Biochemist: How does a nanobody grip a site where a helix crowded with carboxylates lies beside a loop offering backbone groups and an aromatic ring? The target is phosphomevalonate kinase from Microvirga.

Target sequence: MTTFKIKSFADLEACFDEITEERLQDTARLLSSKGATDEEIRAEIAIQRQQFDRVKAEATGTARRGGESLQ

Starting nanobody: QVQLQESGGGLVQAGGSLRLSCAASGGFSDIIVMAWFRQAPGKAREFAAGISKLGKMTDYEDSVKGRFTISRDNAKNTMYLQMNSLKPEDTAVYYCAAVRRRQLLSVDSEEAYDYWGKGTQVTVSS

The two are predicted to dock like this:
């Protein structure tokens, strides 16, 4: 992502959310191009979103323990 | 290729509001970052606000923070700048800017942007 200022924990979470949604849109486009049904796409997106949520929680937890708030 | 067209500028009294629009055509789906810059008379063009592809990340120049809100509607290929509590010092030509590629340049740098609109005049009277 082009460099936006990250001055708070909320900014860090927004950055992760931007990356997550872009990756999920890419997955949906790829599956659609391969003929997946809407139901199959939604199921895969739900799985990947859960994986991203776990990564986000771990990364933001590490940032909080690793030092002060970015704010 | 990518063409940007601003609209919504005009004359407004101090304390008033305006909403600028930037319509993009000719390849919008690959635009990653969009921004508003402004150029007051006799001054260099400066960053006002920027927004990421999906709108989750925004940045604002300090003097407009809290008064201006940037947004985008990717279904309409359009970016907006809601300007509230306008002041005479907000008088400027406002330019829409966009870039299609990820770069290591700051969102507030003119060099980060490949495409520019022609600008729309905003005049705030006291």
């Amino acid at each position: 992502m082009t460099t936006f200022k990250i001055k708070s924990f909320a900014d860090l979470e927004a950055c992760f959310d931007e990356i997550t949604e872009e990756r999920l849109q890419d997955t949906a486009r790829l599956l659609s191009s391969k003929g997946a049904t809407d139901e199959e796409i939604r199921a895969e997106i739900a799985i990947q979103r859960q994986q991203f949520d776990r990564v986000k929680a771990e990364a933001t937890g590490t940032a909080r323990r690793g030092g002060e708030s970015l704010q | 290729q990518v063409q940007l067209q601003e609209s919504g500028g005009g004359l407004v009294q101090a304390g008033g509001s305006l909403r600028l629009s930037c319509a993009a055509s000719g390849g919008f789906s690959d635009i990653i970052v969009m921004a508003w810059f402004r150029q007051a008379p006799g001054k260099a063009r400066e960053f006002a606000a920027g927004i990421s592809k999906l709108g989750k990340m925004t940045d604002y120049e300090d003097s407009v923070k809290g008064r201006f809100t940037i947004s985008r509607d990717n279904a309409k290929n359009t970016m907006y700048l809601q300007m509230n509590s306008l002041k005479p010092e907000d008088t400027a030509v406002y330019y829409c800017a966009a870039v299609r590629r990820r770069q290591l340049l700051s969102v507030d740098s003119e060099e980060a942007y490949d495409y520019w609109g022609k600008g729309t005049q905003v005049t705030v009277s006291s």

Structural biologist: Every structure and outcome here is computed, with no assay behind it. Numbering is sequential along each chain, not an antibody scheme. Each variant modifies the incumbent, the best binder so far.

Biochemist: Binder Ile51 and Thr58 graze target Phe4, Lys53 bonds to target Glu18 and Glu22, and Val107 rests against target Thr3 and Phe4. Briefly: I51V, K53N, T58Y, V107S and binding?

Structural biologist: They impair it, by prediction. No reliable pose emerges. Losing the lysine's salt bridge to target Glu22 may matter, but no substitution can be singled out.

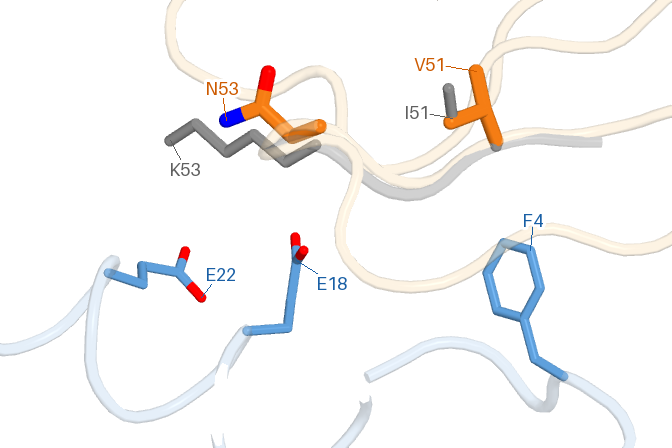
K53N and I51V overlaid on the earlier pose near target Phe4, Glu18 and Glu22, with old side chains gray, new ones orange and target residues blue. Here and below, any dashes link polar atoms that lie close in one sampled model; some don't hold up in repeat predictions, and the text doesn't count them.

Biochemist: Binder Ile51, Gly55 and Leu105 only brush the target. Is the I51T, G55D, L105Y variant going to bind worse?

Structural biologist: Yes, predicted worse, with no dependable placement. The aspartate might repel nearby target Glu18, though it isn't tested alone.

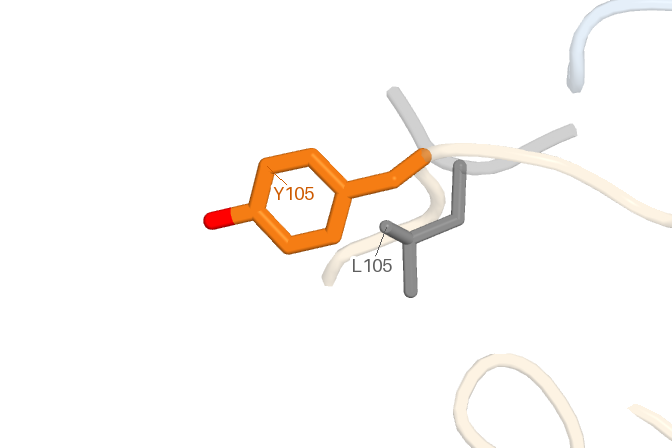
L105Y overlaid on the earlier pose, with no target residue close enough to draw.

Biochemist: Binder Val107 pairs backbones with target Thr3, besides touching Phe4. What's the effect of V107A?

Structural biologist: Negative, as modelled. The pose is uncertain, but this design may depend on the packing that valine's methyl groups supply.

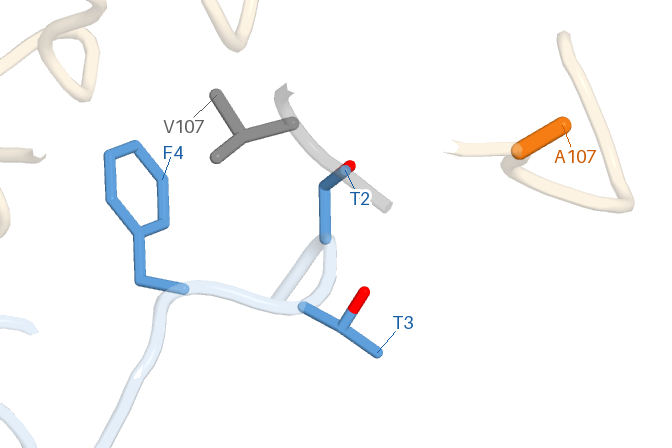
V107A overlaid on the earlier pose beside target Thr2, Thr3 and Phe4.

Biochemist: Binder Val33, in CDR1, also leans on target Phe4. Does V33S disrupt association?

Structural biologist: No, predicted association is essentially unaffected. Ser33 hydrogen-bonds to target Thr2, and binder Gln103 gains a backbone bond with target Met1, perhaps offsetting the lost packing. The incumbent stays.

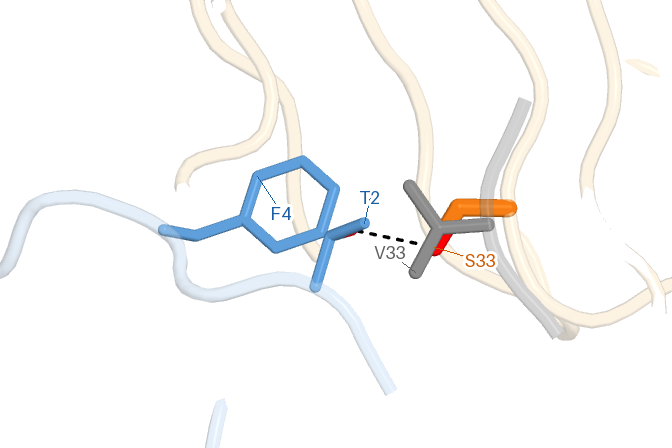
V33S with target Thr2 and Phe4.

Biochemist: Binder Ser52, in CDR2, touches target Phe4 and hydrogen-bonds to Glu18. Briefly: S52G and binding?

Structural biologist: The prediction is that it impairs it, leaving no trustworthy pose. Glycine has no hydroxyl for that carboxylate and may also loosen the loop.

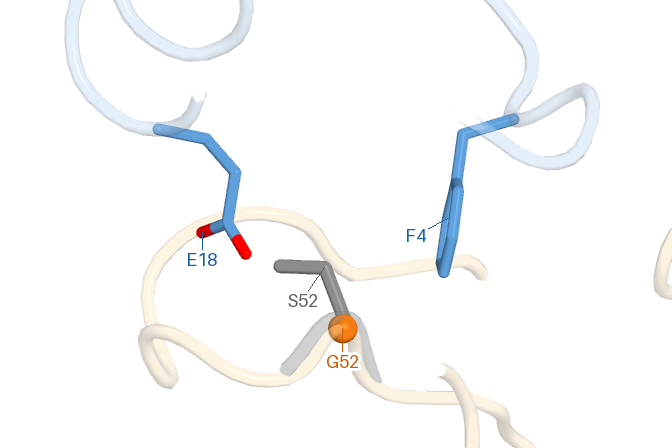
S52G overlaid on the earlier pose beside target Phe4 and Glu18.

Biochemist: Back to binder Val107, against target Thr3 and Phe4. Is the V107N variant going to bind worse?

Structural biologist: Yes, it's expected to. Its placement is unresolved, but a polar amide plausibly suits the aromatic ring poorly.

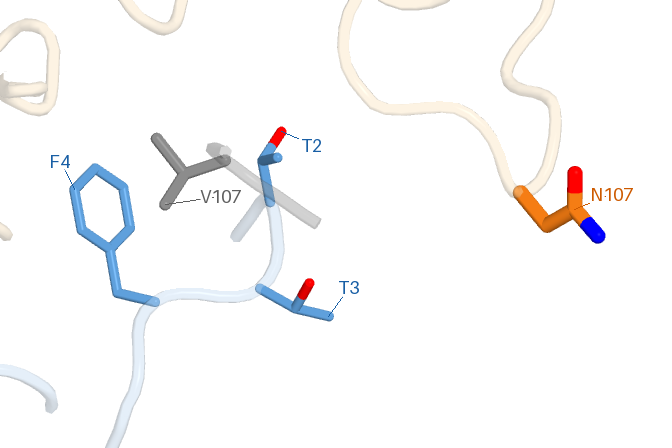
V107N overlaid on the earlier pose beside target Thr2, Thr3 and Phe4.

Biochemist: Binder Leu54 lies against target Glu18, Glu21, Glu22 and Gln25. In CDR3, Gln103 skims target Met1 and Thr2, while Ala112 has no stable contact. What's the effect of L54H, Q103N and A112N?

Structural biologist: Strongly positive in the prediction, making this the incumbent. His54 keeps leucine's contacts and hydrogen-bonds to target Glu22's side chain and backbone. Neither asparagine makes steady contact. Binder Lys53 gains a bond to target Gln25, while Val107 loses its backbone bond. Histidine probably suits this acidic patch better, though its contribution isn't isolated.

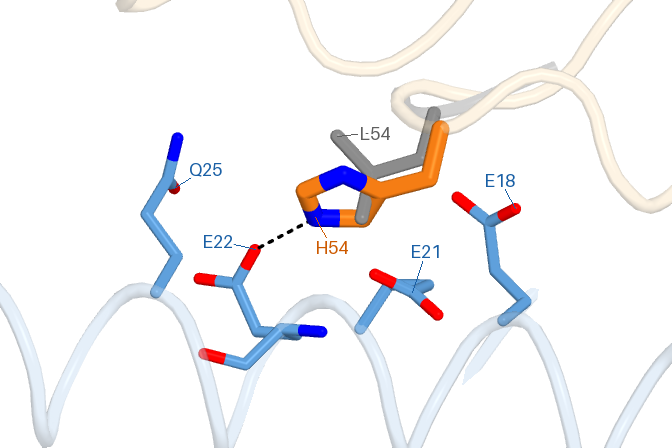
L54H with target Glu18, Glu21, Glu22 and Gln25.

Biochemist: Binder Ser52 still meets target Phe4 and Glu18. Does S52P disrupt association?

Structural biologist: Yes, modelled association is severely disrupted, without a credible pose. Proline removes both hydroxyl and backbone NH, and could distort CDR2.

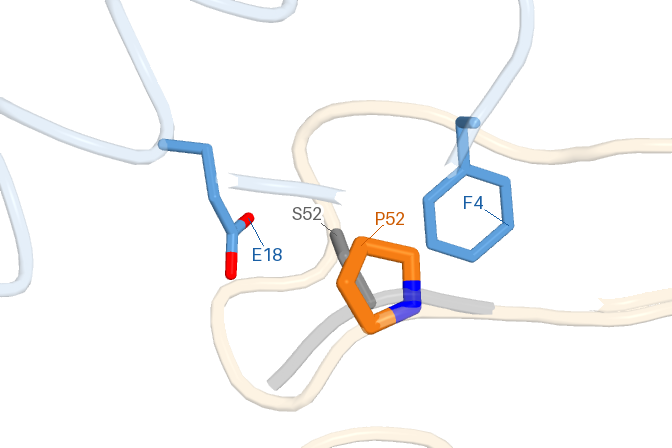
S52P overlaid on the earlier pose beside target Phe4 and Glu18.

Biochemist: Binder His54 bonds to target Glu22, Lys56 lies along target Asp17 and Glu18, Leu105 grazes target Thr3, and Val107 meets target Phe4. Briefly: H54L, K56R, L105F, V107I and binding?

Structural biologist: They greatly impair predicted binding. No convincing complex forms. Giving up histidine's hydrogen bonds is a plausible cause, confounded by the other substitutions.

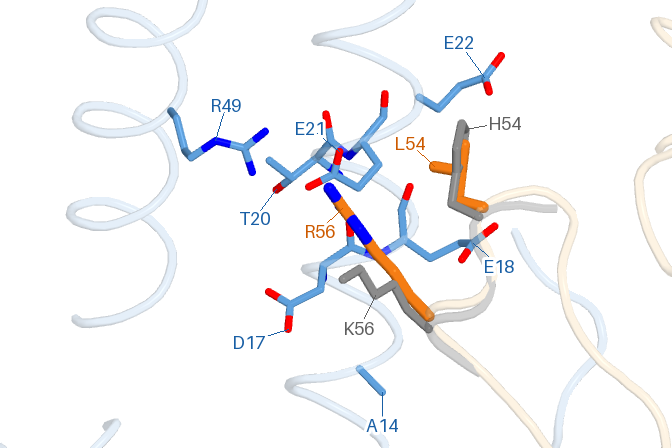
H54L and K56R overlaid on the earlier pose near target Asp17, Glu18, Glu21 and Glu22.

Biochemist: Binder Asp59 sits against target Phe4. What's the effect of D59S?

Structural biologist: Negative, and the computed drop is large. The pose is unreliable; serine may be too short to preserve the packing, or the charge may matter.

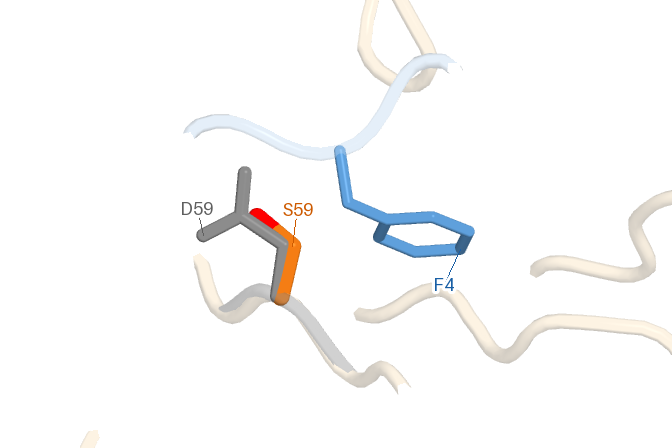
D59S overlaid on the earlier pose beside target Phe4.

Biochemist: Binder Met57 nestles among target Thr2, Phe4, Ala14 and Cys15. Binder Lys56 flanks target Asp17 and Glu18, while Arg102 and Leu105 make little or no contact. Do K56Y, M57I, R102Y and L105F disrupt association?

Structural biologist: Yes, badly, according to the prediction. Tyr56 spreads onto target Ala14 and Glu21, Ile57 trades target Thr2 for Glu18, Phe105 meets target Thr2, and Tyr102 hardly touches. Binder Lys53 and His54 each lose a hydrogen bond, so the added bulk may unsettle the polar network.

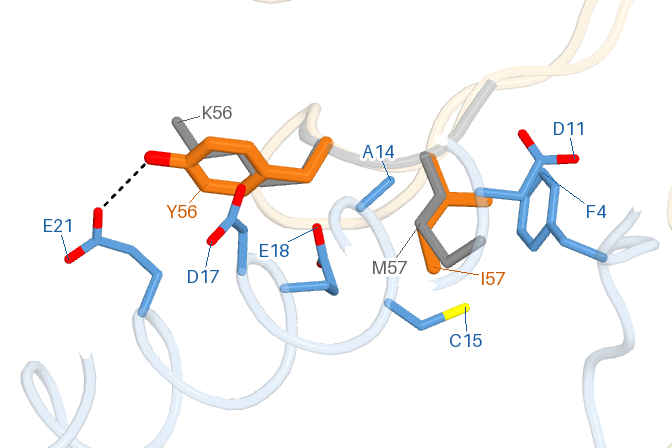
M57I and K56Y with target Phe4, Ala14, Cys15, Asp17, Glu18 and Glu21.

Biochemist: Binder Lys53 engages target Glu22 and Gln25, Gly55's backbone bonds to target Glu18, and Ile51 and Leu105 remain peripheral. Is the I51T, K53H, G55K, L105Y variant going to bind worse?

Structural biologist: Yes, far worse as modelled, with no settled pose. Losing the salt bridge or glycine's flexibility could be responsible.

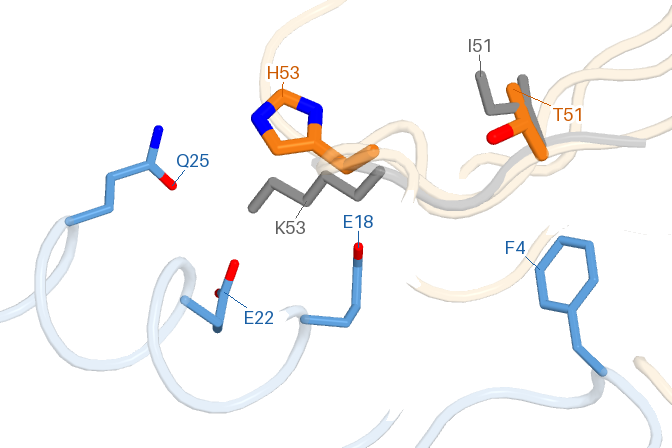
K53H and I51T overlaid on the earlier pose near target Phe4, Glu18, Glu22 and Gln25.

Biochemist: Binder Leu104, in CDR3, rests on target Thr3. What's the effect of L104D?

Structural biologist: Positive, by prediction, and it becomes the incumbent. Asp104 only skims target Met1 and Thr3, but binder Val33, Met57 and Asp59 gain packing against target Thr2, Glu18 and Lys5, respectively. The loops may settle better; aspartate's own contacts don't explain the gain.

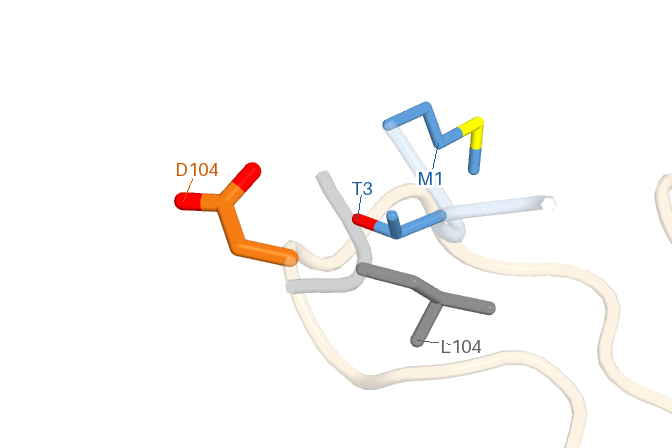
L104D with target Met1 and Thr3.

Biochemist: Binder Val33 and Val107 now touch target Thr2 and Phe4, Arg102 touches target Met1, and Arg100 has no steady partner. Do V33S, R100T, R102N and V107A disrupt association?

Structural biologist: No, predicted association is promoted, and all are carried forward. Ser33 hydrogen-bonds to target Thr2, while Ala107 keeps contact with target Phe4 and the backbone bond to Thr3. Asn102 grazes target Met1, and Thr100 makes no lasting contact. Earlier, V33S alone was neutral and V107A harmful, so context apparently matters.

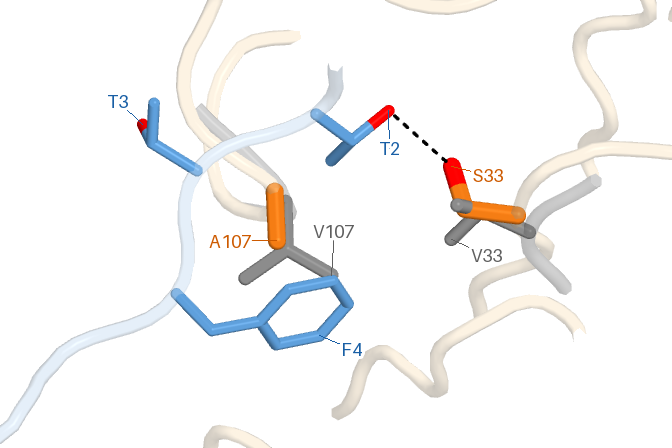
V107A and V33S with target Thr2, Thr3 and Phe4.

Biochemist: Binder Asn103 pairs backbones with target Met1. Briefly: N103S and binding?

Structural biologist: No appreciable effect is predicted, so the incumbent stays. Ser103 pairs with target Met1 and Thr2, while binder His54 loses its packing against target Gln25. Backbone bonding probably makes this side chain less important.

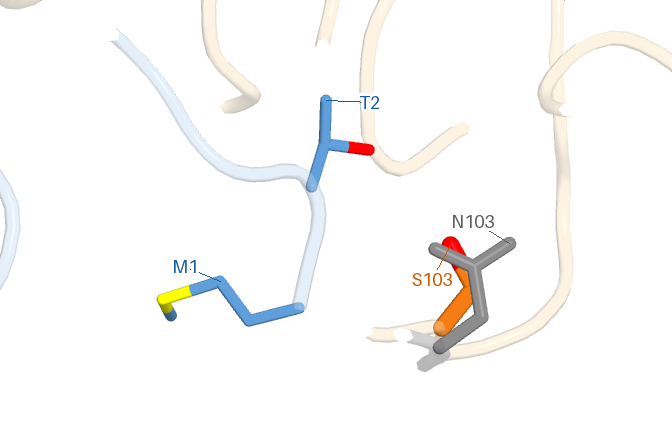
N103S with target Met1 and Thr2.

Biochemist: Binder Ser52 and Lys56 both bond to target Glu18, and Asp104 brushes target Met1 and Thr3. Is the S52W, K56R, D104E variant going to bind worse?

Structural biologist: Yes, much worse in the prediction. Trp52 bonds to target Thr2's backbone instead of Glu18, Arg56 forms a salt bridge with target Glu21, and Glu104 stays peripheral. Binder Ser33 and Asp59 lose hydrogen bonds, suggesting that tryptophan crowds the site, although it isn't tested alone.

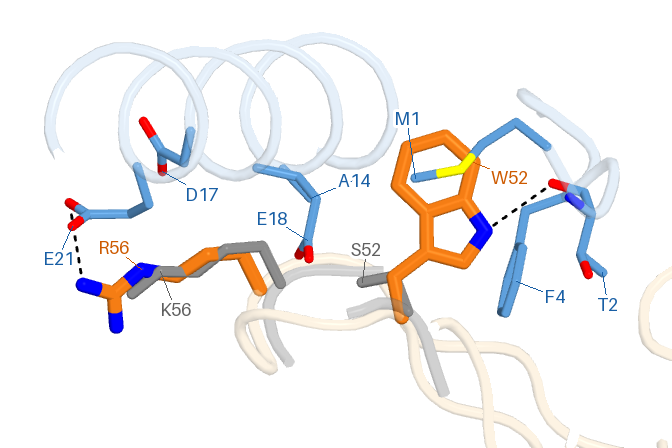
K56R and S52W with target Met1, Thr2, Phe4, Asp17, Glu18 and Glu21.

Biochemist: Which design comes out best?

Structural biologist: The one carrying V33S, L54H, R100T, R102N, Q103N, L104D, V107A and A112N. It has a confidently modelled interface and is predicted to bind far better than the start.

Final sequence: QVQLQESGGGLVQAGGSLRLSCAASGGFSDIISMAWFRQAPGKAREFAAGISKHGKMTDYEDSVKGRFTISRDNAKNTMYLQMNSLKPEDTAVYYCAAVTRNNDLSADSEENYDYWGKGTQVTVSS

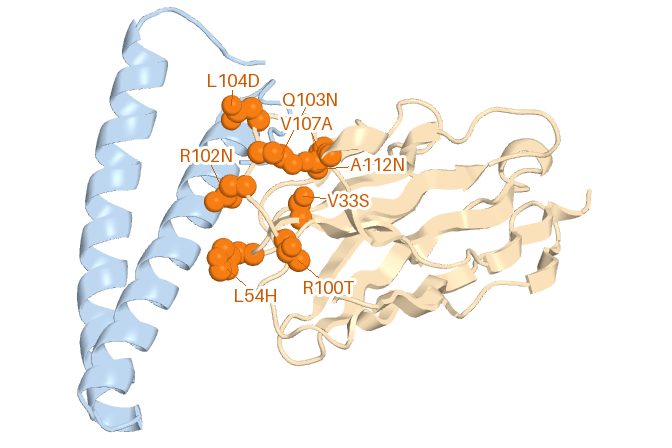
The whole final complex, target pale blue and binder pale orange, with side chains that differ from the start as orange spheres.

Biochemist: So what does this target want from a binder?

Structural biologist: Against the acidic helix, the predictions favor a polar CDR2: a small hydroxyl at Ser52 and backbone bonds for target Glu18, with cationic Lys53 and hydrogen-bonding His54 for target Glu22. Binder Met57 supplies nonpolar packing between target Phe4 and the helix, while Asp59 meets target Phe4 and Lys5.

Along the target's N-terminal loop, they favor backbone pairing from binder Asn103, Leu105 and Ala107, with polar Ser33 and Asn112 bonding to target Thr2. Aspartate is preferred to leucine at binder position 104. Position 107 suits a compact nonpolar residue, though alanine succeeds only alongside other substitutions. They disfavor replacing binder Ser52, shortening Asp59, or adding bulk at the expense of CDR2's hydrogen bonds.